# Tuning a minibinder against the YcgL domain-containing protein MS1047

The target was the YcgL domain-containing protein MS1047 from *Mannheimia succiniciproducens*.

Target sequence: MLCAIYKSKKKEGMYLYVAKRDYFDEVPETLKMAFGTPNFVMLFNLLGEKKLVRAENQEVLKHIQEQGFYLQMPPKQESLFEQFKAEQKAKQTKNKTALKVR

Starting binder sequence: MNNLSDLDEDVLIALVEIMMWDRQGKKDEVQEGAEDYLGFIKVMGAKNLKPETKRQVRVFLASIKGYEEVKRKLIEALKQ

Structure prediction before any mutation:
């Protein structure tokens, strides 16, 4: 089964997989807004011997069959949300021996 | 921690992540993600979000079943 892979220009590392080229009818509008203009990367055979680098072929196939698309999120360290979560953990680790004697 | 140029995009991306967990039936991930998302919105400030971004958050919250307590807190945070 061939899928069409697109990358987001707005958010590096974010990829969208759909069942066929230019077919985004089943992609939620919130996702389209977050993804921005899709830039076509390639057609990929999910049932072939080649494996995706950052996703599993069968997982991608399953999501496309069930929901009409698969979304690969950017690496966690590049998201403001992930940075927020990491910063909150760092604050909790450092917030003990604060010297507030006054 | 004031990155206004990217804020709306990152709020929407975090929302999309929660949306994907909900569509996969991952209830624990949705609950935990929504609580982290609430904290994120409170720190970043709902007043700094575009109305369309806040609308997408509200539309999503209305579309999922359950999670009533964290959903209520999120709706309140969006009024800030």
């Amino acid at each position: 089964m061939l899928c069409a892979i697109y990358k987001s220009k707005k958010k590096e590392g974010m990829y969208l997989y759909v069942a066929k080229r230019d077919y985004f009818d089943e992609v939620p509008e919130t996702l389209k807004m977050a993804f921005g203009t899709p830039n076509f990367v390639m057609l990929f055979n999910l049932l072939g011997e080649k494996k995706l680098v950052r996703a599993e072929n069968q997982e991608v196939l399953k999501h496309i069959q069930e929901q009409g698309f698969y979304l690969q999120m950017p690496p966690k360290q590049e998201s403001l949300f992930e940075q927020f979560k990491a910063e909150q953990k760092a604050k909790q680790t450092k917030n003990k021996t604060a010297l507030k004697v006054r | 921690m004031n990155n206004l140029s990217d804020l709306d995009e990152d709020v929407l991306i975090a929302l999309v992540e929660i949306m994907m967990w909900d569509r996969q039936g991952k209830k624990d991930e949705v609950q935990e993600g929504a609580e982290d998302y609430l904290g994120f919105i409170k720190v970043m400030g709902a007043k700094n979000l575009k109305p369309e971004t806040k609308r997408q958050v509200r539309v999503f919250l209305a579309s999922i079943k359950g999670y009533e307590e964290v959903k209520r807190k999120l709706i309140e945070a969006l009024k800030q």

All structures and binding effects described here came from computation, not measurement.

## 1. R23S/Y37L

The first mutant changed R23 in binder helix 1 and Y37 in helix 2. The starting design, which served as the template, could not be placed reliably on the target, so their contacts were unknown. Given R23S/Y37L, the binder was predicted to bind about as before. Its placement remained uncertain, and the template was kept.

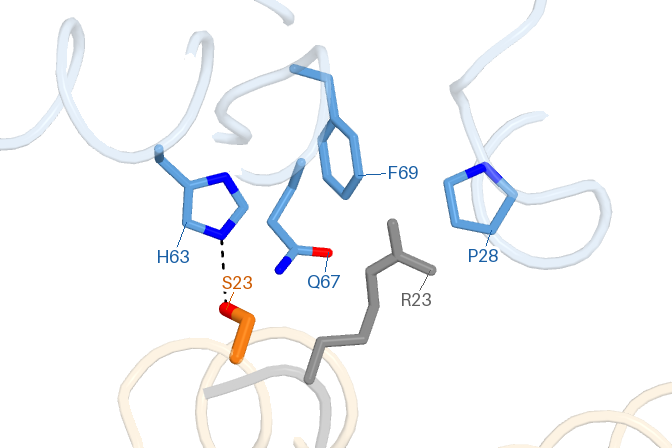
R23S with target P28, H63, Q67 and F69; close-ups show the old side chain in gray, the new in orange and target residues in blue. Dashes in these pictures mark polar contacts in a single prediction; only those that persist from model to model count as bonds in the text.

## 2. D36E

This swap lengthened an acidic side chain in helix 2 whose partners were unknown. Bearing D36E, the binder had essentially unchanged predicted strength. No dependable binding geometry emerged, and the swap was dropped.

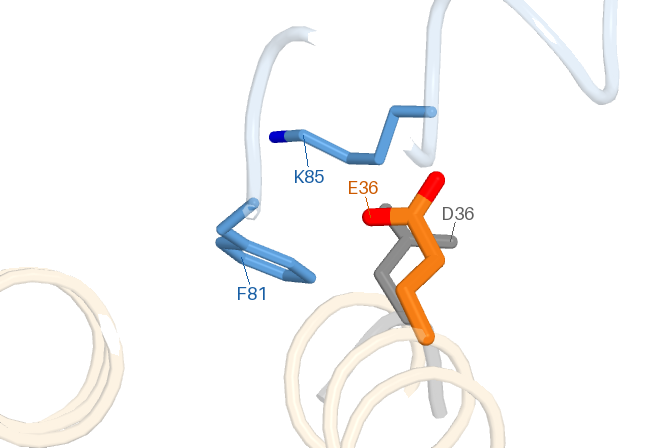
D36E with target F81 and K85.

## 3. M19H/F40M

Two hydrophobic binder residues with no assignable contacts were replaced, M19 in helix 1 and F40 in helix 2. The computed change in binding was a decrease. Losing hydrophobic surface may have hurt, but there was no trustworthy complex against which to check this.

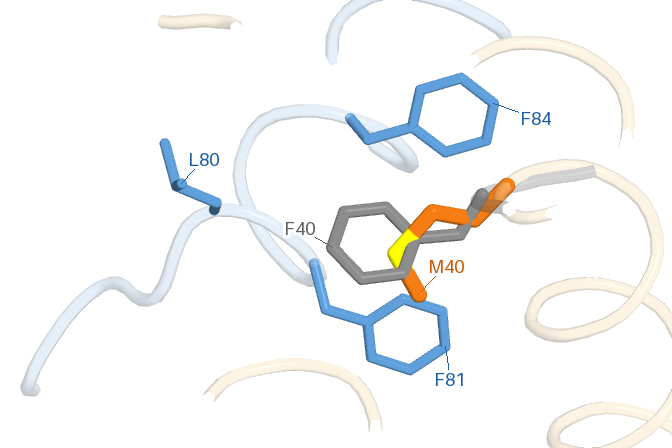
F40M with target L80, F81 and F84.

## 4. D6T/L7F/D36Q

These swaps altered D6 and L7 in binder helix 1 and D36 in helix 2, again without known partners. With all three, the binder was expected to bind worse. The mutant shed two negative charges and gained an aromatic ring, but its uncertain placement left the cause open.

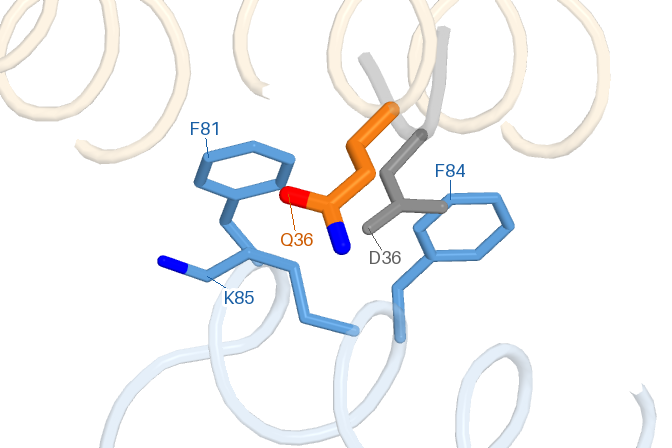
D36Q with target F81, F84 and K85.

## 5. D10L/Q24T

Binder D10 and Q24, polar helix 1 residues with unresolved contacts, became leucine and threonine. Carrying this pair, the binder was modelled as binding less strongly. No reliable contacts were available to explain why, and the starting design remained the template.

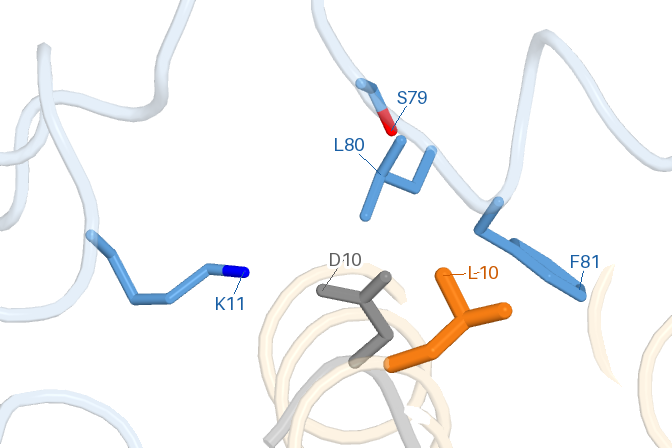
D10L with target K11, S79, L80 and F81.

## 6. I13M/V43Y

Two β-branched binder residues, I13 in helix 1 and V43 in helix 2, gave way to longer side chains. Neither had established contacts. The predicted effect on binding was an increase.

The binder now had a well-defined position, with M13 against target K11, M14 and P74, and Y43 against target F84. Longer reach plausibly let both helices engage nonpolar surface, though neither swap was tested alone. This mutant became the template.

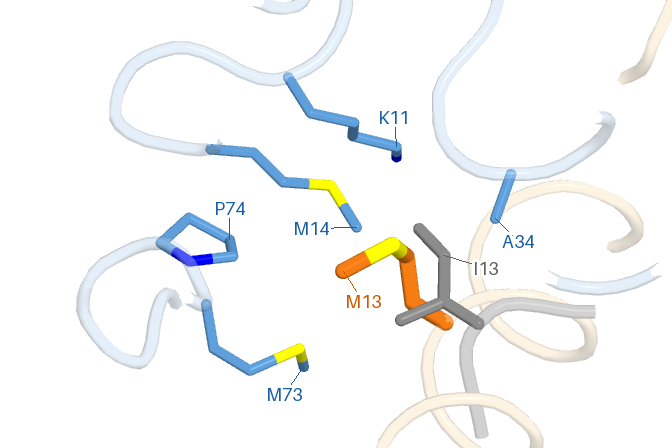
I13M with target K11, M14, A34, M73 and P74.

## 7. L4V/D10N/M20L

Binder L4, in a loop, grazed target M33. In helix 1, D10 lay against target S79 and hydrogen-bonded to the backbone of target L80, while M20 rested on target L71. Given L4V/D10N/M20L, the binder was predicted to bind worse.

V4 made no lasting contact, N10 hydrogen-bonded to target S79 and L80, and L20 met target M73 instead. Binder E9 lost its salt bridge to target K10, and binder M13 left target P74. These losses may have outweighed the new contacts. The template stood.

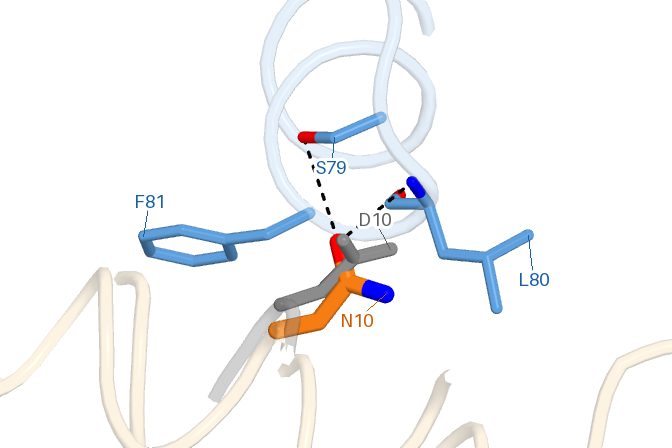
D10N with target S79, L80 and F81.

## 8. Y37L

In helix 2, binder Y37 only brushed target F81. Bearing Y37L alone, the binder bound more strongly in the prediction.

Leucine touched that ring just as lightly, but binder D10 gained packing and a backbone hydrogen bond with target F81. The smaller side chain may have let nearby residues settle closer. Such a benefit might need an already seated binder, which would fit the neutral result of mutant 1. Y37L joined the template.

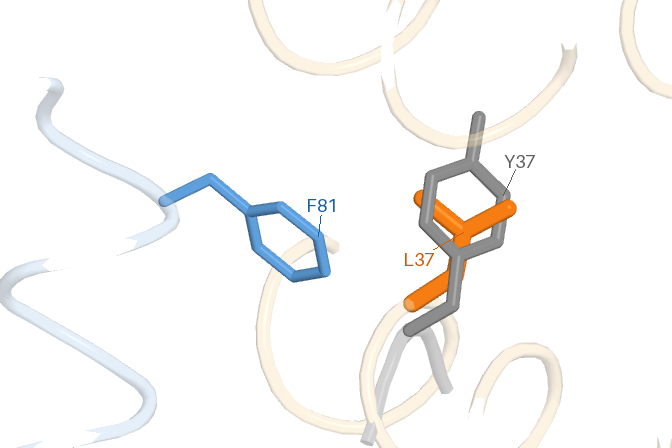
Y37L with target F81.

## 9. R23S/M44Q

Binder R23 hydrogen-bonded to target Q67 and leaned on target F69, whereas M44 in helix 2 had no consistent partner. For R23S/M44Q, computed binding decreased.

S23 made a backbone hydrogen bond with target Q67, and Q44 skimmed target L80. Binder E9 lost target K10, and binder D10 lost its hydrogen bond to target L80. A polar residue at position 44 may have disturbed the binder's own packing. Neither swap was kept.

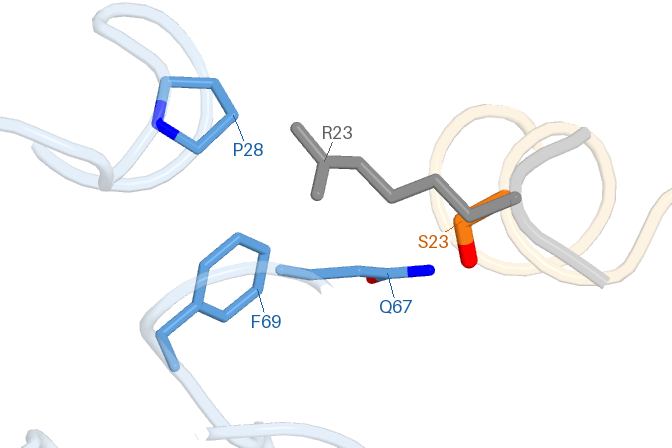
R23S with target P28, Q67 and F69.

## 10. M19V/R23M/F40W

Binder M19 contacted target P28 and L31, R23 met target Q67 and F69, and F40 nestled among target L80, F81 and F84. With M19V/R23M/F40W, the binder was expected to bind far worse.

Each new residue kept its predecessor's partners, yet binder E9 again lost target K10, and D10 its hydrogen bond to target L80. Bulky tryptophan or β-branched valine may have shifted the helices, but the contacts did not single out a cause. The template was unchanged.

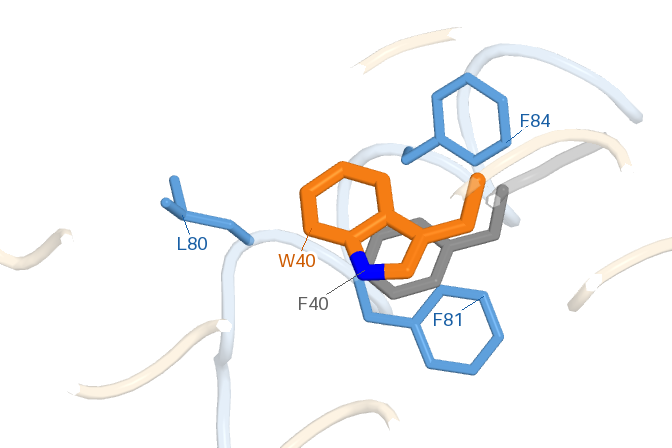
F40W with target L80, F81 and F84.

## 11. R23S

Here the only swap removed the binder arginine that touched target Q67 and F69. Bearing R23S, the binder had about the same predicted strength.

Serine made only faint contact with target Q67, while binder M19 and M20 picked up target T30 and M73, respectively, perhaps compensating. The arginine thus seemed dispensable, which pointed to M44Q, alone or in combination, as the liability in mutant 9. The template retained R23.

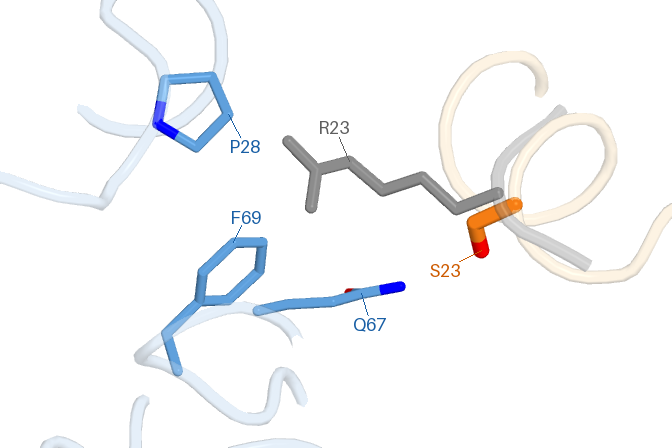
R23S with target P28, Q67 and F69.

## 12. M1S/G33Q/F60V

Binder M1, in the N-terminal loop, and G33, in helix 2, had no persistent target contacts. F60 in helix 3 lightly touched target T30. The predicted change in binding for this mutant was a large increase.

Q33 lay against target F81 and hydrogen-bonded to target K85. V60 settled onto target T30, as did binder M19 and Q56, while S1 stayed uninvolved. Glutamine probably filled a gap and suited the helix better than glycine, and valine may have allowed a closer approach. Their contributions were not separated, and all three swaps entered the template.

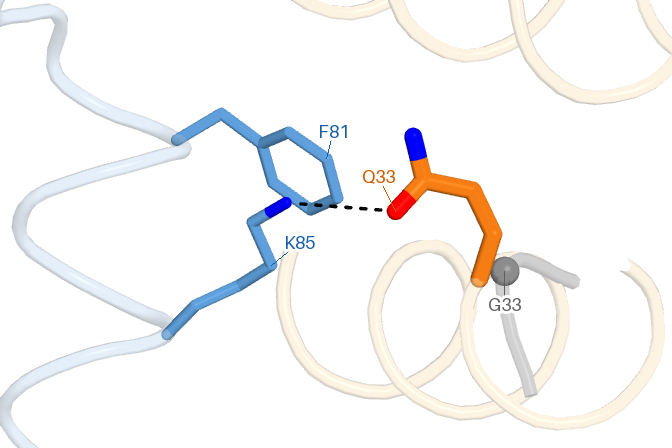
G33Q with target F81 and K85.

## 13. M19F/Q33E

Binder M19 now touched target P28 and T30, and Q33 engaged target F81 and K85. Given M19F/Q33E, the binder was predicted to bind worse, though with some doubt.

E33 formed a salt bridge with target K85, and F19 traded target T30 for F69. Binder M20 lost target F69, and E9 lost target K11. The new ring may have displaced its neighbor, and a salt bridge need not repay the cost of desolvating its charges. The template stayed.

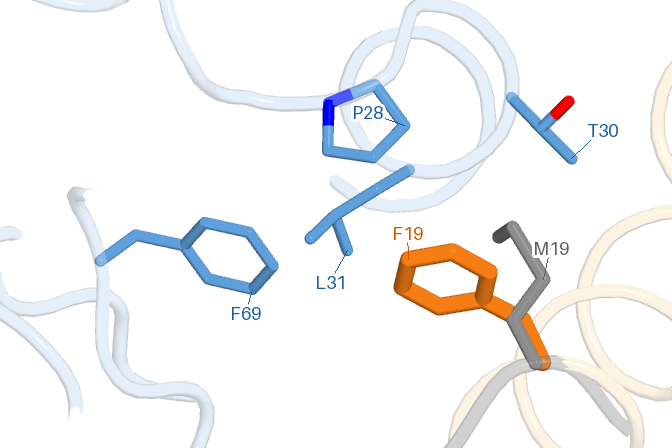
M19F with target P28, T30, L31 and F69.

## 14. D10H/D36Q

Binder D10 hydrogen-bonded to the target backbone at L80 and F81, while D36 rested against target F81 and K85. Bearing D10H/D36Q, the binder was modelled as binding far less strongly.

Q36 kept the same partners. H10 retained the hydrogen bond to target L80 but not to F81, and binder E9 lost its salt bridge to target K11. A compact carboxylate probably suited this stretch of backbone best, consistent with mutants 5 and 7. However, position 10 never changed alone, and D36Q also appeared in the unfavorable mutant 4. Both swaps were discarded.

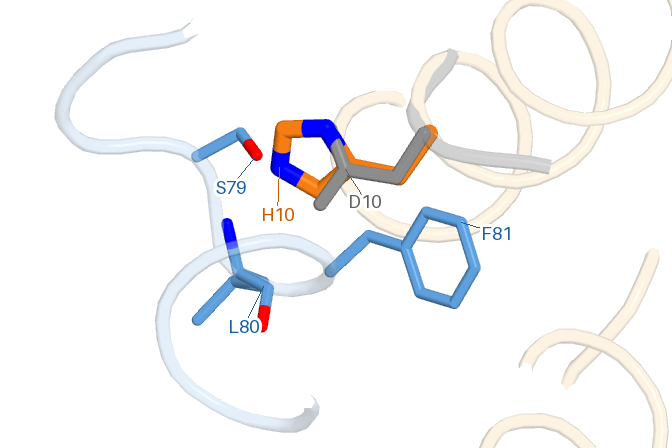
D10H with target S79, L80 and F81.

## The final design and what the target favors

The best design was mutant 12, which carried M1S/I13M/G33Q/Y37L/V43Y/F60V and was predicted to bind far better than the start.

Final sequence: SNNLSDLDEDVLMALVEIMMWDRQGKKDEVQEQAEDLLGFIKYMGAKNLKPETKRQVRVVLASIKGYEEVKRKLIEALKQ

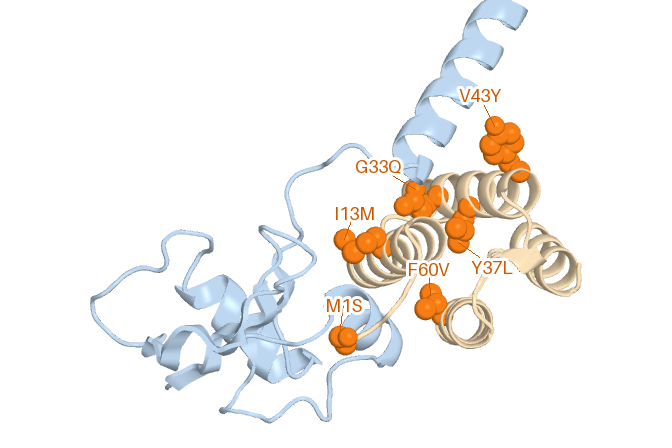
The final complex, with the target in pale blue, the binder in pale orange and side chains that differ from the start as orange spheres.

On binder helix 1, the predictions favored acidic residues at positions 9 and 10, with E9 pairing with target K10 and K11, and D10 holding the target backbone at L80 and F81. Flexible methionines suited positions 13, 19 and 20, against target M14 and P74, P28 and T30, and F69 and L71, respectively.

On helix 2, they favored aromatic F40 and Y43 over the target's L80, F81 and F84 patch, leucine rather than tyrosine at 37, and a glutamine at 33 that reached target K85. On helix 3, compact V60 and hydrogen-bonding Q56 fitted target T30. Binder position 23 tolerated serine.

The predictions disfavored mutants that replaced binder D10, M19 or F40, or put glutamine at 44, although each warning came from combined swaps. Losing a salt bridge from binder E9 repeatedly accompanied weaker predicted binding, even when the swapped residues kept their own partners.